The target was a phage gp6-like head-tail connector protein from Carnobacteriaceae.

Target sequence: MNTNDLIAELLPKVKRHLRITWEYQDDEVKDMVEEGMAYFESIAGPCDFEQGLALTLLKDYCRYYWNGSVSFFEENYRHMLLNLQITNAKKRVER

Starting nanobody, numbered sequentially along the chain: QVQLQESGGGLVQAGGSLRLSCAASGNEKDLAVLGWYRQAPGKEREFVAAISRLGTTEYADSVKGRFTISRDNAKNTVYLQMNSLKPEDTAVYYCASLISLYWGQGTQVTVSS

Every structure and binding outcome here was predicted by computation, and none was measured.

## Round 1: E58K, L98N, I99V, L101I

In the starting binder, Glu58 of CDR2 lay against target Leu82 and Ile86. In CDR3, Leu98 touched target Ile86 and Ala89, Ile99 met Ile43 and made a backbone hydrogen bond to Arg92, and Leu101 covered Arg92 and Val93.

With all four substituted, the variant was predicted to bind far less avidly than the starting design, our current lead. No reliable complex emerged, and no single substitution could be blamed.

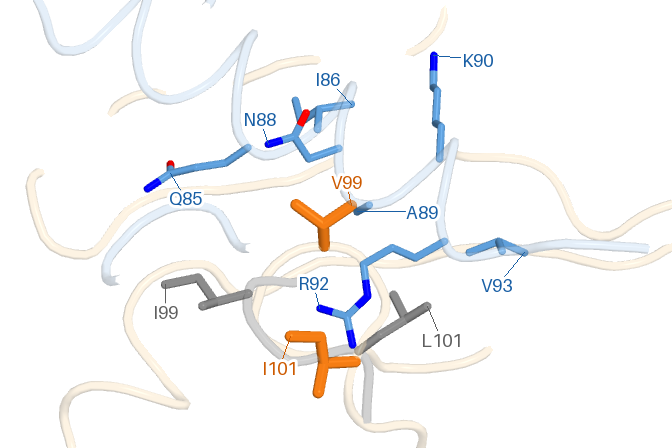
I99V and L101I laid onto the earlier design's pose near target Ala89, Arg92 and Val93, with old side chains gray, new ones orange and target residues blue. Dashes in these pictures mark polar contacts in a single prediction; the text counts only contacts that most of the models share.

## Round 2: K29N, T56I, I99V, L101G

Binder Lys29, in CDR1, grazed target Ser42, while Thr56, in CDR2, rested on target Arg78, His79 and Leu82. Both changed along with the CDR3 pair, Ile99 and Leu101.

Next to the current lead, this variant bound far worse in the prediction, and its placement was uncertain. Glycine removed a hydrophobic side chain at 101, though the other substitutions may also have mattered.

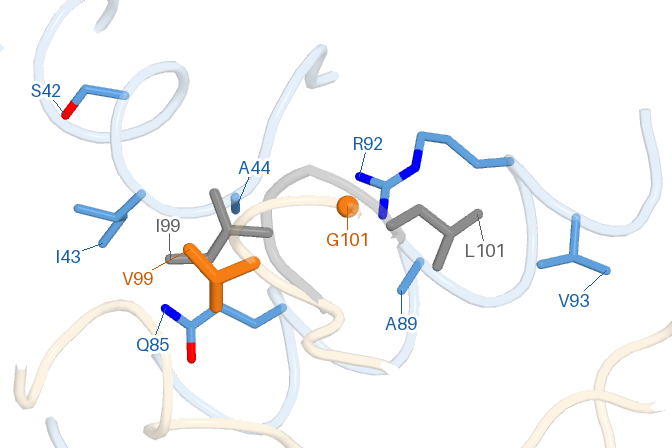
I99V and L101G near target Ile43, Arg92 and Val93.

## Round 3: S100N

Binder Ser100, in CDR3, only brushed target Arg92. The S100N variant was modelled as engaging the target far less strongly than the current lead did. It found no dependable binding position, which so marginal a contact did not explain.

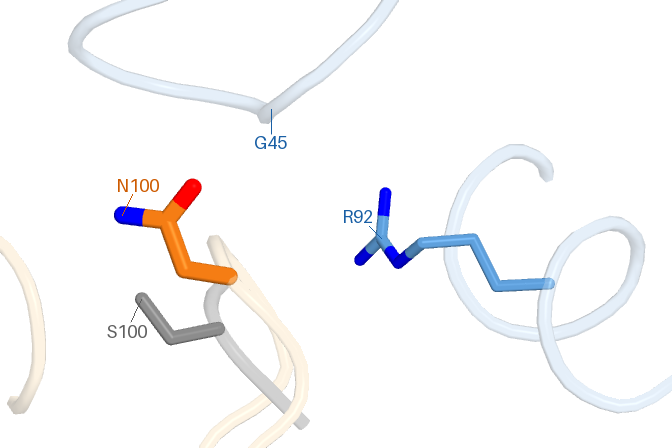
S100N beside target Gly45 and Arg92.

## Round 4: A32Y

Binder Ala32, in CDR1, had no consistent contact with the target. For A32Y, predicted affinity improved greatly, and this became the current lead.

The tyrosine packed against target Ile43 and Glu74 and hydrogen-bonded to Glu74. Elsewhere on the binder, Val33 gained target Leu82, while Arg53 formed a salt bridge with target Glu74 and Leu54 settled against it. A ring with a polar tip probably suited this mixed hydrophobic and acidic patch, and helped seat the neighbouring loop.

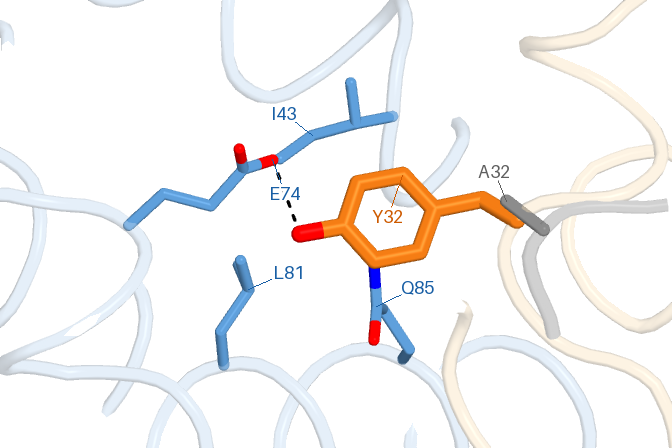
A32Y among target Ile43, Glu74, Leu81 and Gln85.

## Round 5: T56S

Binder Thr56 touched target Arg78, His79 and Leu82. T56S rendered the binder about as potent as before in the prediction, and the lead stayed unchanged. Serine kept Arg78 and Leu82 but lost His79, suggesting that threonine's methyl group contributed little.

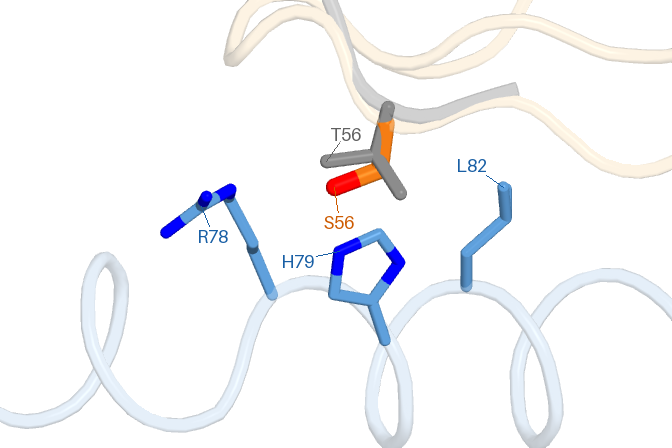
T56S beside target Arg78, His79 and Leu82.

## Round 6: A50G, R53K, L54M, L101P

In the binder's CDR2, Ala50 touched target Ile86, Arg53 paired with Glu74, and Leu54 lay against Glu74 and Arg78. Binder Leu101 still covered target Arg92 and Val93.

The variant was expected to bind far less avidly than the current lead, and no trustworthy complex formed. Glycine and proline can both disturb a backbone, but the four effects could not be separated.

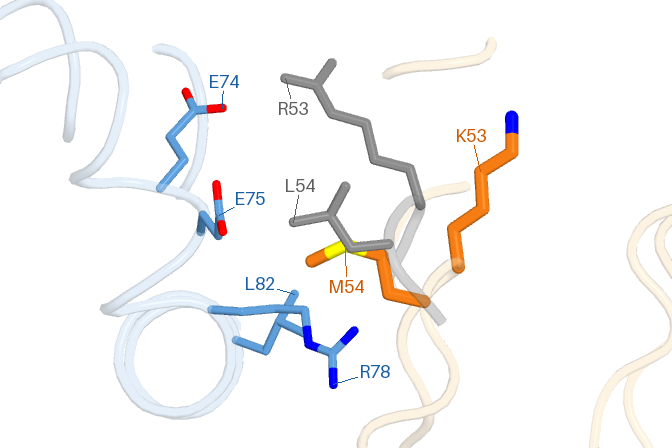
L54M and R53K near target Glu74, Glu75 and Arg78.

## Round 7: L101F

Here binder Leu101, on target Arg92 and Val93, was substituted alone. Next to the current lead, L101F was predicted to bind far worse. Phenylalanine reached the same two residues, so the contacts did not explain the drop; perhaps a flat ring fitted less well than branched leucine.

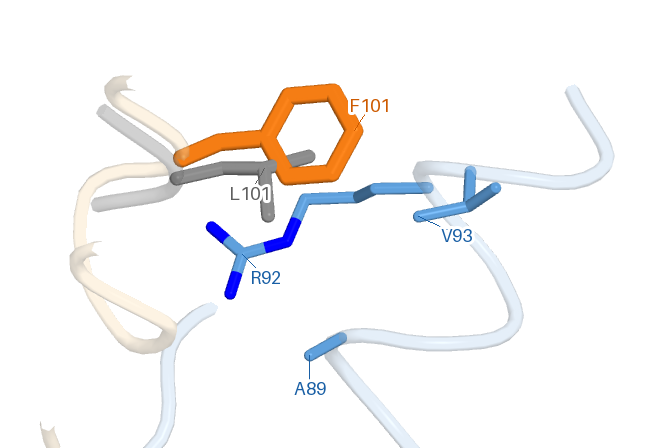
L101F beside target Ala89, Arg92 and Val93.

## Round 8: L101W

The same binder leucine, against target Arg92 and Val93, now became tryptophan. In the model, L101W engaged the target far less strongly than the current lead did, with no well-defined position. Both aromatic results suggested a site intolerant of bulky rings.

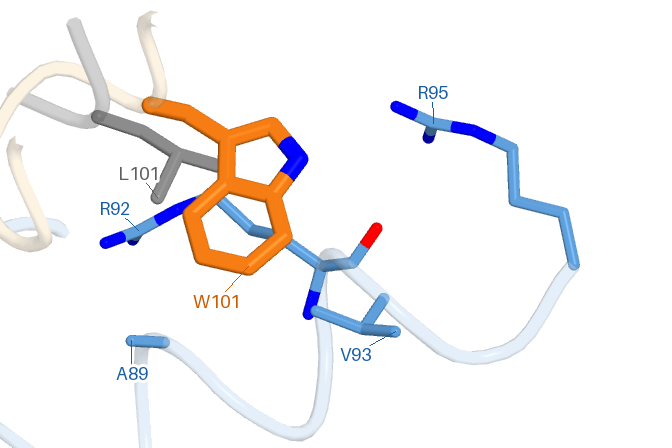
L101W near target Ala89, Arg92, Val93 and Arg95.

## Round 9: I99V

Binder Ile99 now touched target Ile43, Ala44 and Gln85, with its backbone bonded to Arg92. For I99V alone, computed affinity improved, and the substitution was carried forward.

Valine gave up Gln85 and kept the rest. Being one carbon smaller, it probably sat more comfortably in a confined space. It had also appeared in rounds 1 and 2, so a group's result can conceal a useful member.

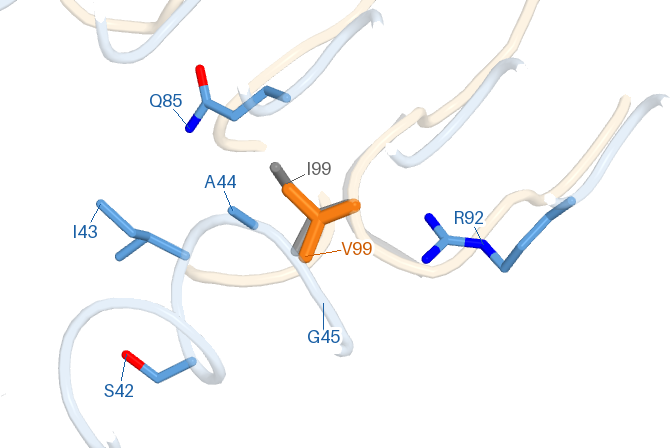
I99V among target Ile43, Ala44, Gln85 and Arg92.

## Round 10: Y32R, L54R, T56E, L101Q

Binder Tyr32 contacted target Ile43, Glu74 and Gln85, and Leu54 contacted Glu74 and Arg78. Binder Thr56 hydrogen-bonded to target Arg78 beside His79 and Leu82, and Leu101 covered Arg92 and Val93. Together, the substitutions rendered the binder far less potent in the prediction.

Binder Glu56 gained a salt bridge to target Arg78, and both it and Glu58 hydrogen-bonded to target His79. But binder Arg32 kept only target Ile43, Arg54 scarcely reached Arg78, and Gln101 lost Val93. The new polar bonds apparently could not offset the lost packing and Glu74 contacts.

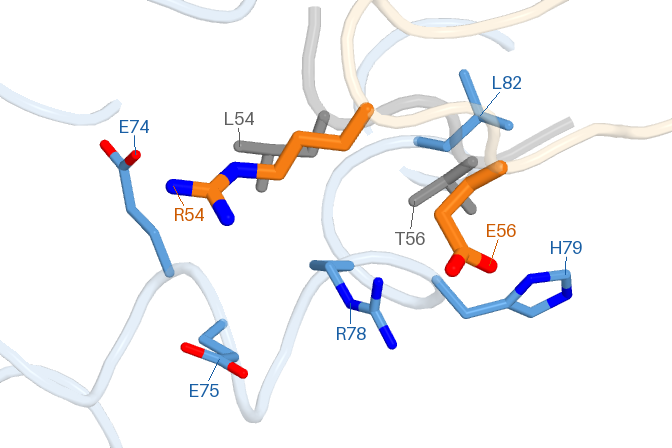
T56E and L54R near target Glu74, Arg78, His79 and Leu82.

## Round 11: Y32L

Binder Tyr32 spanned target Ile43, Gln85 and Glu74, hydrogen-bonding to the last. Y32L was predicted to bind less avidly than the current lead. Leucine kept only Ile43, and binder Leu54 lost target Glu74. Hydrophobicity apparently supplied only part of what tyrosine offered.

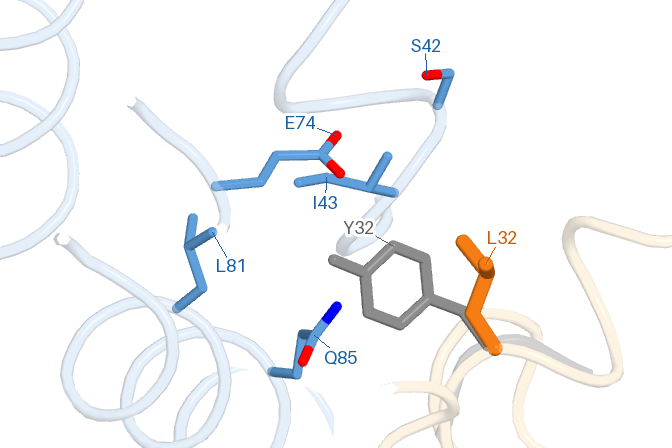
Y32L among target Ile43, Glu74 and Gln85.

## Round 12: L54H

Binder Leu54 lay against target Glu74 and Arg78, with a backbone hydrogen bond to Arg78. Next to the current lead, L54H bound about equally well in the model and was not retained.

Histidine kept the packing and hydrogen-bonded to target Glu74 and Glu75, but lost the backbone bond. Such bonds compete with water, which may be why the exchange brought no clear gain.

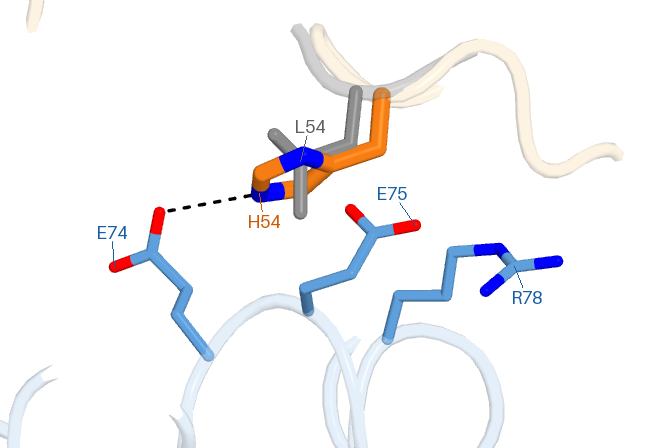
L54H beside target Glu74, Glu75 and Arg78.

## Round 13: V33I

Binder Val33, in CDR1, sat against target Leu82 and Gln85. The V33I variant was computed to engage the target far less strongly than the current lead did. Isoleucine kept both partners, but binder Leu54 lost its packing on target Arg78. The extra carbon may have nudged CDR2 out of place.

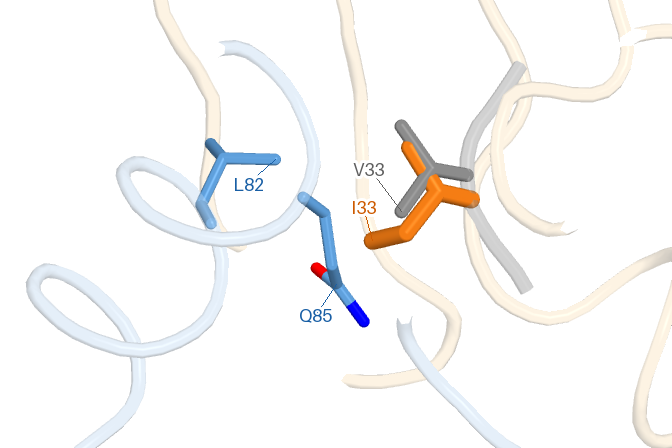
V33I beside target Leu82 and Gln85.

## Round 14: D30E, T56V, E58V, S100W

Binder Asp30, in CDR1, had no lasting target contact. Binder Thr56 met target Arg78, His79 and Leu82, Glu58 lay on Leu82 and Ile86, and Ser100 skimmed Arg92. For the combined variant, predicted affinity improved, and all four substitutions entered the current lead.

Binder Glu30 remained uninvolved. The two valines kept their predecessors' partners, although the hydrogen bond from position 56 disappeared. Binder Trp100 reached the target loop at Gly45 and Pro46, while Leu98 lost target Ile86. Removing a charge from a hydrophobic patch and adding loop contact were both plausible benefits, but neither was isolated.

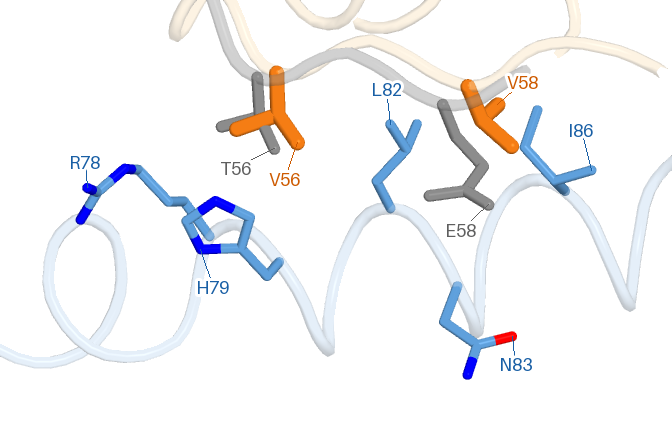
T56V and E58V along target Arg78, His79, Leu82 and Ile86.

## Round 15: V99L

Binder Val99 touched target Ile43 and Ala44 and bonded to Arg92 through its backbone. V99L rendered the binder far less potent, by prediction.

Leucine traded target Ile43 for Gln85. Binder Ala50 also lost target Ile86, Leu98 lost a backbone bond to Arg92, and Trp100 lost Pro46. The longer, differently branched side chain probably shifted CDR3.

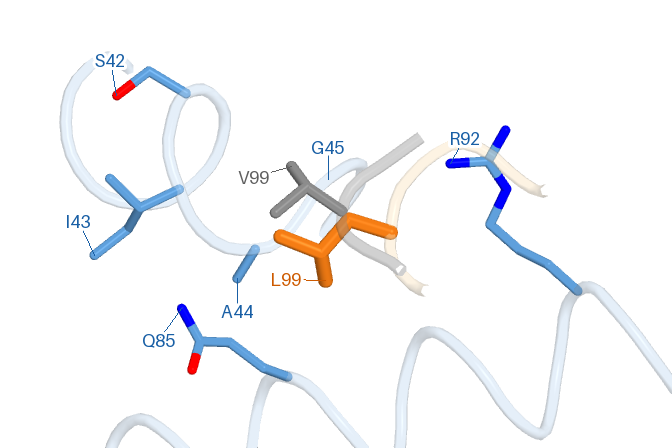
V99L among target Ile43, Ala44, Gln85 and Arg92.

## Round 16: Y32T

Binder Tyr32 still bridged target Ile43, Glu74 and Gln85. Y32T was expected to bind far less avidly than the current lead.

Threonine merely grazed Gln85, binder Arg53 lost its salt bridge to target Glu74, and binder Leu54 lost target Arg78. A hydroxyl apparently did little without tyrosine's reach.

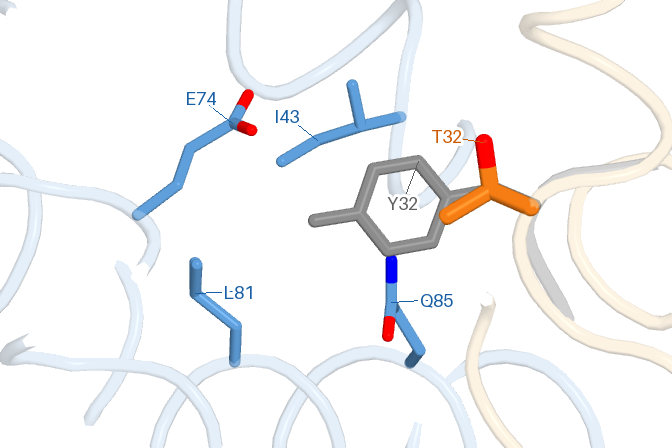
Y32T near target Ile43, Glu74 and Gln85.

## Round 17: V99I

Binder Val99, against target Ile43, Ala44 and Arg92, reverted to isoleucine. Next to the current lead, V99I was predicted to bind worse. It regained target Gln85, but binder Leu98 lost its backbone bond to target Arg92, again suggesting that extra bulk disturbed the loop.

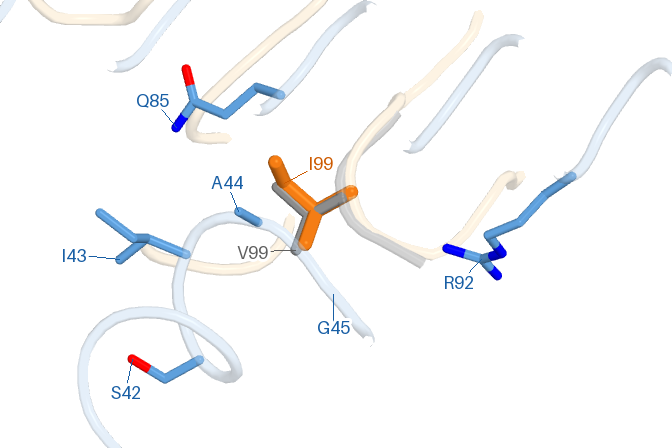
V99I among target Ile43, Ala44, Gln85 and Arg92.

## What the predictions favored

The best design came from round 14 and carried D30E, A32Y, T56V, E58V, I99V and S100W. Its interface was modelled with confidence, and it was predicted to bind far better than the start.

Final sequence: QVQLQESGGGLVQAGGSLRLSCAASGNEKELYVLGWYRQAPGKEREFVAAISRLGVTVYADSVKGRFTISRDNAKNTVYLQMNSLKPEDTAVYYCASLVWLYWGQGTQVTVSS

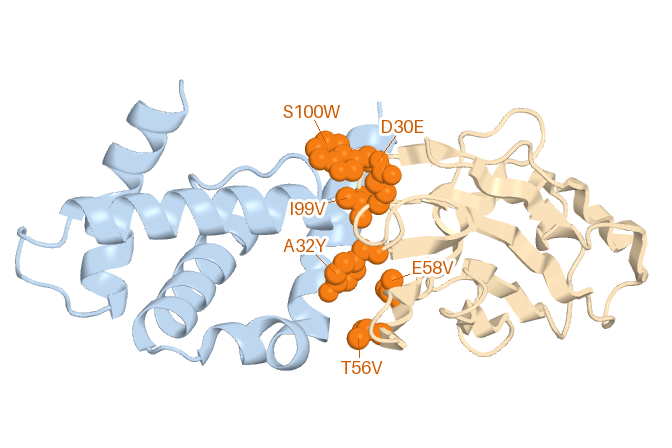
The final complex, with the target pale blue, the binder pale orange and side chains that differ from the start as orange spheres.

The predictions favored tyrosine at binder position 32, long enough to span target Ile43 and Glu74 and able to hydrogen-bond to the latter. Beside it, binder Arg53 paired with that glutamate, and position 54 accepted leucine or histidine.

The target's helical face, from Leu82 through Ile86 and Ala89 to Val93, was met largely by compact hydrophobic side chains. Valine was preferred at binder position 33 and leucine at 101, while valine at 99 suited target Ile43 and Ala44 and preserved the backbone bonds to Arg92. Binder Val56, Val58 and Trp100 were supported only as part of a group, and framework Tyr37, Phe47 and Trp103 made contacts but were never varied.

The predictions argued against extra bulk at binder positions 33 and 99, aromatic rings at 101, shorter side chains at 32, asparagine at 100, and trading several packing residues for polar ones at once.